User: How does this starting nanobody sit on its target, an MmcQ/YjbR family DNA-binding protein from Actinomycetes?

Target: MATWDDVRRIALGLPDVAETRPGEWRAPRGLVVWERPLRKADLEFLGDDAPTGPILGARTPDVETQQALVTEEPEVFFVTPHFHGYPGVLVLLDAIDADRLEELVVEAWSTRVPAKVAGPVVAERARLARERADRGP

Starting nanobody: EVQLVESGGGLVQTGGSLRLSCTASGSIFYFITMGWYRQVPGTQYELVAGIRRDGSIKYEDSVKGRFTISRDNAKNTLYLQMNSLKPEDTGMYYCAGRRKGSTRFSWGQGTQVTVSS

Co-folded model of the target and the binder:
Amino acid sequence: MATWDDVRRIALGLPDVAETRPGEWRAPRGLVVWERPLRKADLEFLGDDAPTGPILGARTPDVETQQALVTEEPEVFFVTPHFHGYPGVLVLLDAIDADRLEELVVEAWSTRVPAKVAGPVVAERARLARERADRGP
Amino acid sequence: EVQLVESGGGLVQTGGSLRLSCTASGSIFYFITMGWYRQVPGTQYELVAGIRRDGSIKYEDSVKGRFTISRDNAKNTLYLQMNSLKPEDTGMYYCAGRRKGSTRFSWGQGTQVTVSS
Repeated sequence: MATWDDVRRIALGLPDVAETRPGEWRAPRGLVVWERPLRKADLEFLGDDAPTGPILGARTPDVETQQALVTEEPEVFFVTPHFHGYPGVLVLLDAIDADRLEELVVEAWSTRVPAKVAGPVVAERARLARERADRGP
Repeated sequence: EVQLVESGGGLVQTGGSLRLSCTASGSIFYFITMGWYRQVPGTQYELVAGIRRDGSIKYEDSVKGRFTISRDNAKNTLYLQMNSLKPEDTGMYYCAGRRKGSTRFSWGQGTQVTVSS
């Protein structure tokens, strides 16, 4: 289970990210992640099925990635019609662990900075993930 | 999985009318919520009108009195009657339907509405 302190720590630890307004974390090319409580229209659409708890919005590389997250991990990720065709996803903060949150935030950030800024960070994280898998449980 | 297909869009003059249809490949009875959404290029989708299975209806303020949403379970079709059209109504219109117990929803391909001066 992740917290807003985890979101803030991870986002602000990435190059060129700032909290430009309370609950909005941006990089030079735009919004990376943000606090996104359900709006009135969302609640009207979802009715009694509306998720509860803190909700994070996160940029995705594309709509295909949004759809894959929602399909493969529906207990963590969802969208509303407002997000259709928009490369972003809603995240149930109480359902995501901190390591998964970091992966999500880094990927969101990588879409909002130049490739020369993103590349080294993404490559280092992929290397560390491979080392963890090779060590096994 | 139920597929949704929108039709009935087109070019119409200010003050004109269009009727949009959203036909499902299966029963719409199981959709607890259905709605019409529209996008002006460069924006996200906004609710135009929603209808629940219990009959409750919601309209965006800018369309109240001009648009009417309805559903026909026998034809598995959702409708949007659009009267007194304005250039501001121009956009891509999509229908969406959601079953009870999930945030997952079905979404159509869209139909373009263009209202000329």

Advisor: It binds through both its loops and its framework. With residues numbered sequentially along each chain, the binder's Thr33, Ala96, Arg98 and Phe105 gather around target Phe45, and Arg98 also forms a salt bridge with target Asp49. Framework residues Tyr37, Gln44, Tyr45 and Trp107 cover the target's stretch from Pro81 to Tyr86. Every structure here, and every gain, loss or lack of change, is computed rather than measured.

User: What happens with Thr33→Ala in CDR1 and Lys100→Pro in CDR3?

Advisor: The calculation strongly disfavors this variant and cannot place it reliably. Thr33 lay against target Phe45 and hydrogen-bonded to its backbone, while Lys100 only grazed target Asp49. Alanine lacks a hydroxyl and proline restricts the loop, so either could be responsible.

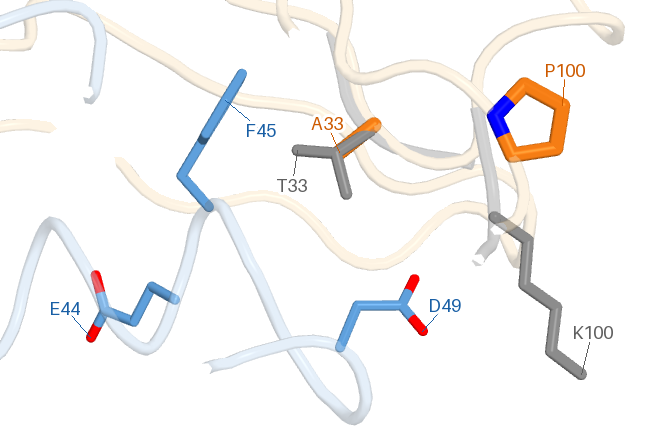
Thr33→Ala and Lys100→Pro, overlaid on the earlier pose near target Glu44, Phe45 and Asp49, with old side chains gray, new ones orange and target residues blue. Dashes in these pictures mark polar contacts in a single prediction; only those that persist from model to model count as bonds in the text.

User: And Thr103→Phe alone, in CDR3?

Advisor: It ranks far lower. Threonine rested on a hydrophobic patch of target Leu46, Pro51 and Phe78. A ring might seem suited to that surface, but the variant has no dependable pose, and the contacts don't explain why.

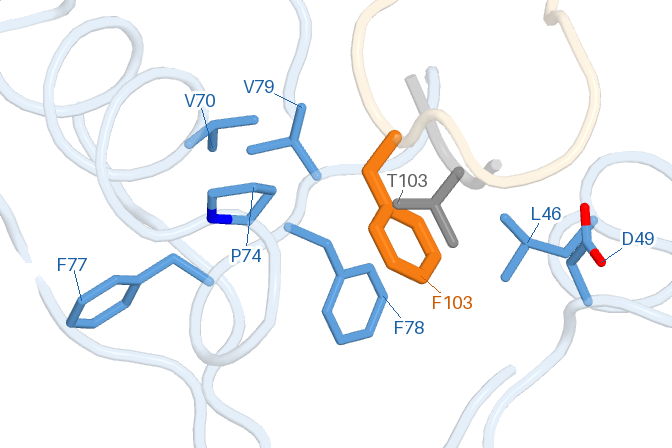
Thr103→Phe near target Leu46, Asp49 and Phe78.

User: What about Lys100→Asp with Thr103→Ser?

Advisor: This is a much poorer predicted binder, with an uncertain placement. Serine offers the hydrophobic patch less surface, and aspartate puts a negative charge near target Asp49. Both are plausible costs.

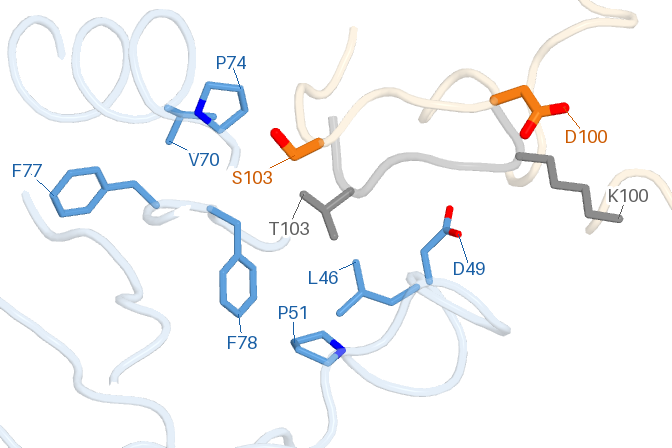
Thr103→Ser and Lys100→Asp near target Leu46, Asp49, Pro51 and Phe78.

User: Suppose Ile32→Asp in CDR1, Lys58→Asn in CDR2 and Thr103→Phe come together.

Advisor: That variant ranks higher and becomes the parent sequence. Phe103 covers target Leu46, Pro51 and Phe78, as threonine did. Asn58 still touches target Glu44 but gives up lysine's salt bridge, and binder Arg52 loses its hydrogen bond to that residue's backbone. Asp32 brings a like charge near target Asp49, where isoleucine made no lasting contact. These contacts don't account for the gain. Since Phe103 alone fared badly, its effect seems to depend on the accompanying edits.

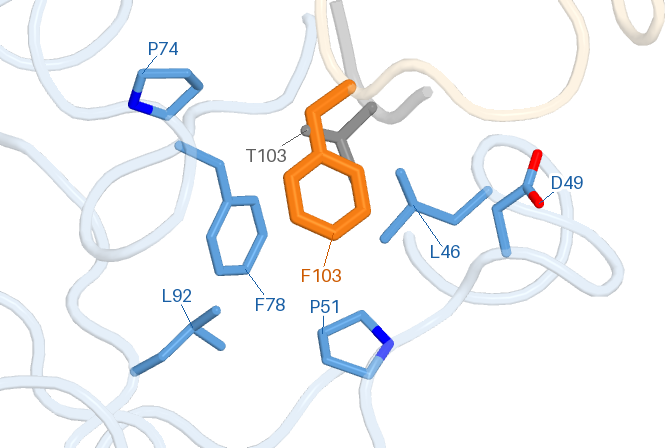
Thr103→Phe near target Leu46, Pro51 and Phe78.

User: From that parent, what does Phe103→Tyr do?

Advisor: The ranking is essentially unchanged, so Phe103 stays. Tyrosine keeps target Pro51 and Phe78, meets Asp49 with a hydrogen bond to its backbone, and loses Leu46. The polar gain may offset the hydrophobic loss.

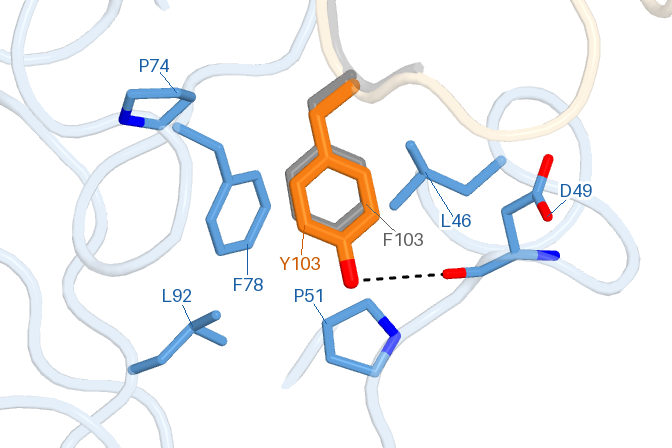
Phe103→Tyr near target Leu46, Asp49, Pro51 and Phe78.

User: How about Arg52→Tyr in CDR2 with Gly101→Arg in CDR3?

Advisor: The pair is predicted to bind much more weakly. In the parent, Arg52 forms a salt bridge with target Asp48; tyrosine instead hydrogen-bonds to the backbone of target Glu44. Arg101 keeps glycine's backbone hydrogen bond to target Asp49. Elsewhere, binder Arg104 reaches target Val70, while binder Gln44 loses its bond to the backbone of target His82. The lost charge pair or reduced loop flexibility could be the cause.

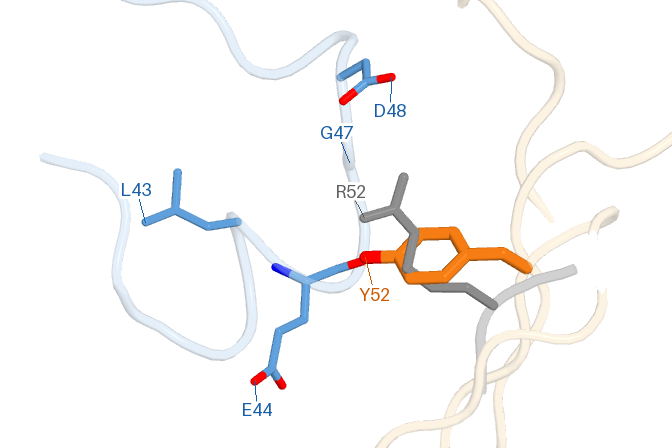
Arg52→Tyr near target Glu44 and Asp48.

User: And Arg104→Phe with Phe105→His, both in CDR3?

Advisor: They rank far below the parent sequence. Arg104 only brushed target Thr71, and phenylalanine finds no stable partner. His105 keeps target Phe45, Val79 and Thr80 but loses Pro81, and binder Ala96 slips off target Phe45. A smaller, more polar ring probably suits this largely hydrophobic site less well, though neither edit is isolated.

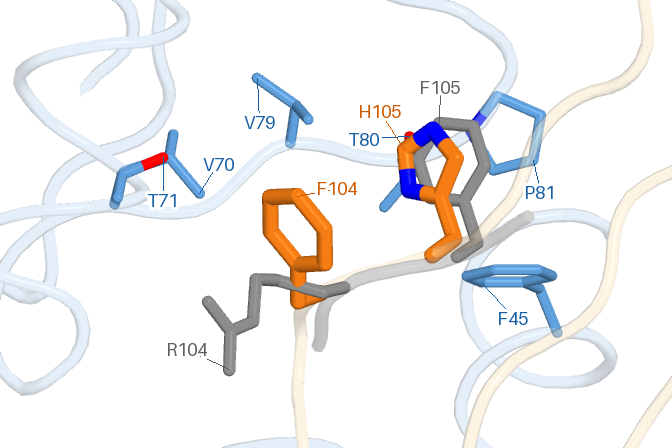
Phe105→His and Arg104→Phe near target Phe45, Thr71, Val79 and Pro81.

User: What of Arg52→Lys and Asn58→Glu in CDR2?

Advisor: The calculation disfavors them. The salt bridge from binder position 52 moves from target Asp48 to Glu44. Glu58 pairs with target Lys40 but also lies against Glu44, so repulsion there may outweigh the new attraction.

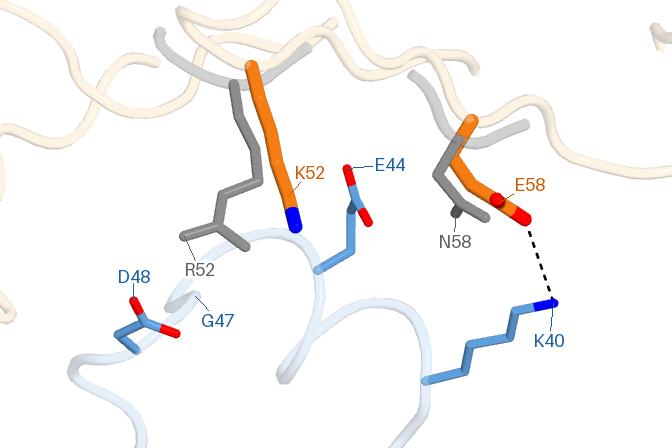
Asn58→Glu and Arg52→Lys near target Lys40, Glu44 and Asp48.

User: Does Ala96→Gln, at the base of CDR3, change anything?

Advisor: It ranks about level and is not carried forward. Glutamine retains target Phe45 and reaches Pro81, and binder Asn58 gains a hydrogen bond to target Glu44. However, binder Tyr37 loses target Phe45, Phe105 loses target Val79, and Trp107 loses its hydrogen bond to target His84. The gains and losses appear to cancel.

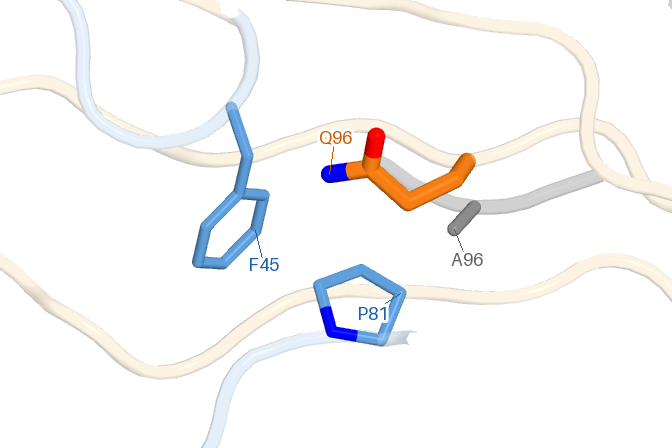
Ala96→Gln near target Phe45 and Pro81.

User: What about Phe105→Leu by itself?

Advisor: Predicted binding is much weaker. Leucine touches the same target residues, Phe45, Val79, Thr80 and Pro81. Binder Ala96 leaves target Phe45, while Asn58 gains a hydrogen bond to target Glu44. The contacts say little about so large a drop, but a broad, flat ring may fill this site in a way leucine cannot.

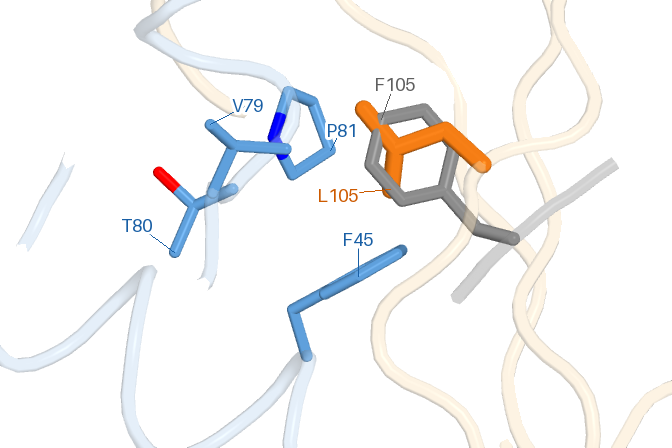
Phe105→Leu near target Phe45, Val79, Thr80 and Pro81.

User: And Thr33→Leu with Arg99→His in CDR3?

Advisor: That variant is heavily disfavored, and its position on the target is unresolved. Leucine adds bulk and cannot make threonine's side-chain hydrogen bond to the backbone of target Phe45. Arg99 had only a glancing contact with target Asp49, so position 33 is the likelier cause, though unproven.

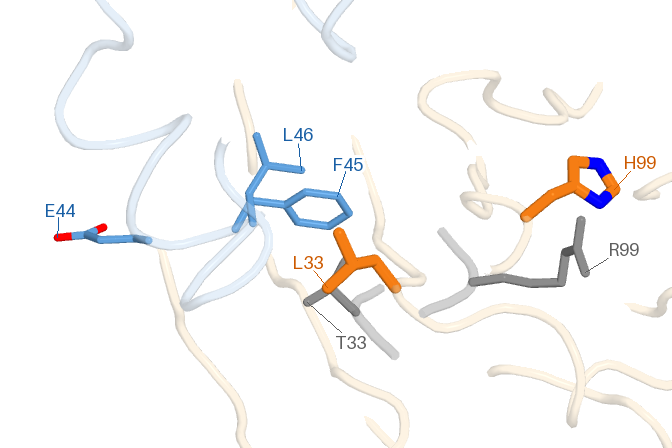
Thr33→Leu and Arg99→His near target Glu44, Phe45 and Leu46.

User: How does Thr33→Ser fare?

Advisor: It is a better predicted binder and becomes the parent sequence. Serine keeps both the contact with target Phe45 and the hydrogen bond to its backbone. Binder Phe105 now reaches target Leu46, although Ala96 loses target Phe45. Dropping the methyl while keeping the hydroxyl may let the surfaces settle together, which also fits the poor showing of the alanine and leucine variants.

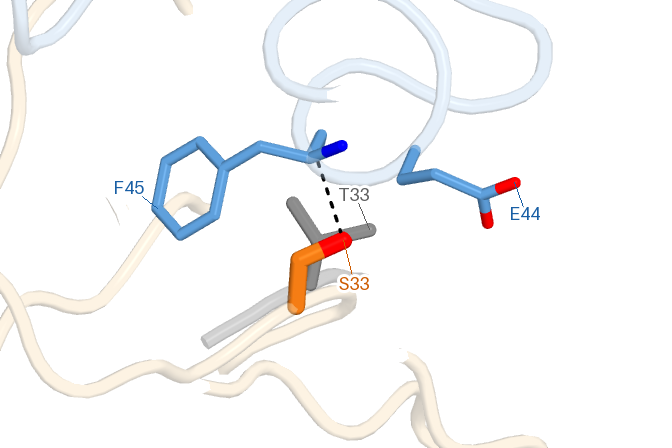
Thr33→Ser near target Glu44 and Phe45.

User: What do Gly97→Ile and Phe105→Met do in CDR3?

Advisor: Together they rank much lower. Isoleucine, like glycine, hardly reaches target Phe45. Methionine keeps most of the ring's partners but loses target Leu46, and binder Tyr37 loses target Phe45. A new hydrogen bond from binder Arg104 to the backbone of target Thr71 and the easing of a like-charge approach between binder Lys64 and target Lys40 don't compensate. This again suggests a preference for Phe105, though isoleucine may also strain the loop.

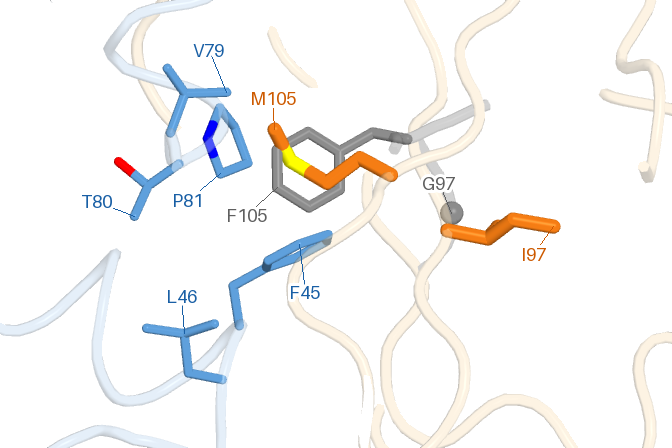
Phe105→Met and Gly97→Ile near target Phe45, Leu46, Val79 and Pro81.

User: And Arg98→Thr with Phe103→Tyr?

Advisor: This is a far poorer predicted binder, without a trustworthy pose. Arg98 lay along target Phe45 and Leu46, hydrogen-bonded to their backbones and paired with Asp49. Threonine is too short and uncharged to do all that. Tyr103 was neutral in an earlier parent, so losing arginine is probably the main cost.

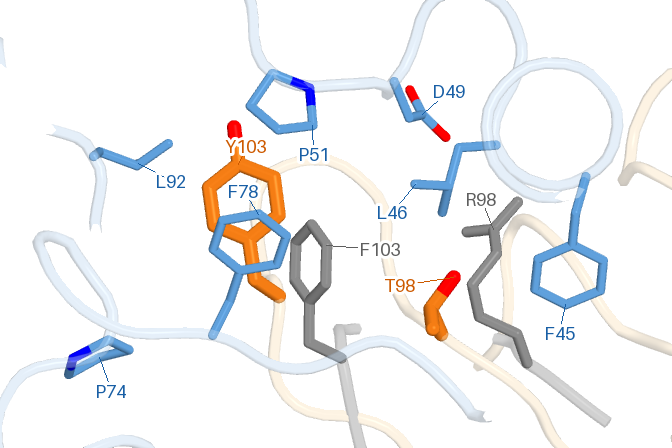
Phe103→Tyr and Arg98→Thr near target Phe45, Leu46, Asp49 and Phe78.

User: What about Asn58→Tyr with Phe103→Leu?

Advisor: The variant is predicted to bind more tightly, and both edits are kept. Asparagine touched target Glu44, whereas tyrosine spreads across Lys40, Ala41 and Glu44 on that helix. Leu103 retains phenylalanine's partners, target Leu46, Asp49, Pro51 and Phe78, and binder Leu47 gains contact with target Phe45. Wider coverage of the helix could explain the gain, but neither edit appears alone.

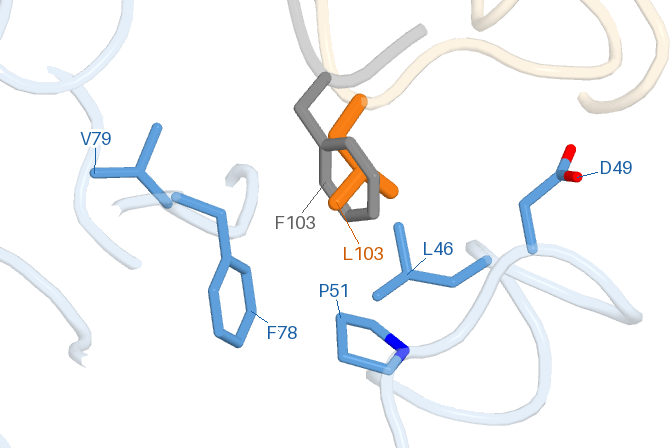
Phe103→Leu near target Leu46, Asp49, Pro51 and Phe78.

User: Which design comes out best overall?

Advisor: That last variant, which carries Ile32→Asp, Thr33→Ser, Lys58→Tyr and Thr103→Leu relative to the start. It ranks far above the starting design, and its interface is predicted with confidence.

Final nanobody: EVQLVESGGGLVQTGGSLRLSCTASGSIFYFDSMGWYRQVPGTQYELVAGIRRDGSIYYEDSVKGRFTISRDNAKNTLYLQMNSLKPEDTGMYYCAGRRKGSLRFSWGQGTQVTVSS

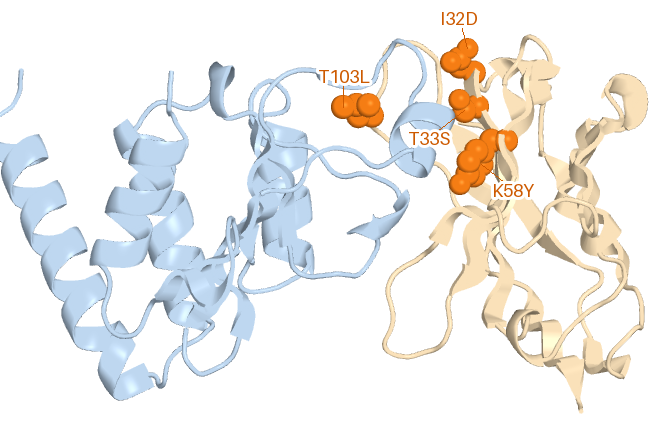
The final complex, with the target pale blue, the binder pale orange and side chains that differ from the start as orange spheres.

User: So what does this target want from a binder?

Advisor: The predictions favor a close fit around target Phe45: a small hydroxyl side chain at binder position 33, phenylalanine at 105, and arginine at 98 reaching the target backbone and Asp49. At 103 they accept leucine, phenylalanine or tyrosine against the patch around target Pro51 and Phe78, depending on the rest of the sequence. The best design also lays Tyr58 along the helix from target Lys40 to Glu44. Its framework Tyr37, Gln44, Tyr45 and Trp107 hold the target's Pro81 to Tyr86 stretch, though no edit tests them.

The clearest thing to avoid is replacing Phe105, even with another hydrophobic residue. On the weaker evidence of paired edits, the predictions also discourage removing the hydroxyl at 33, replacing Arg98 or Arg52, putting glutamate at 58, and changing Gly97, Lys100 or Gly101 in CDR3.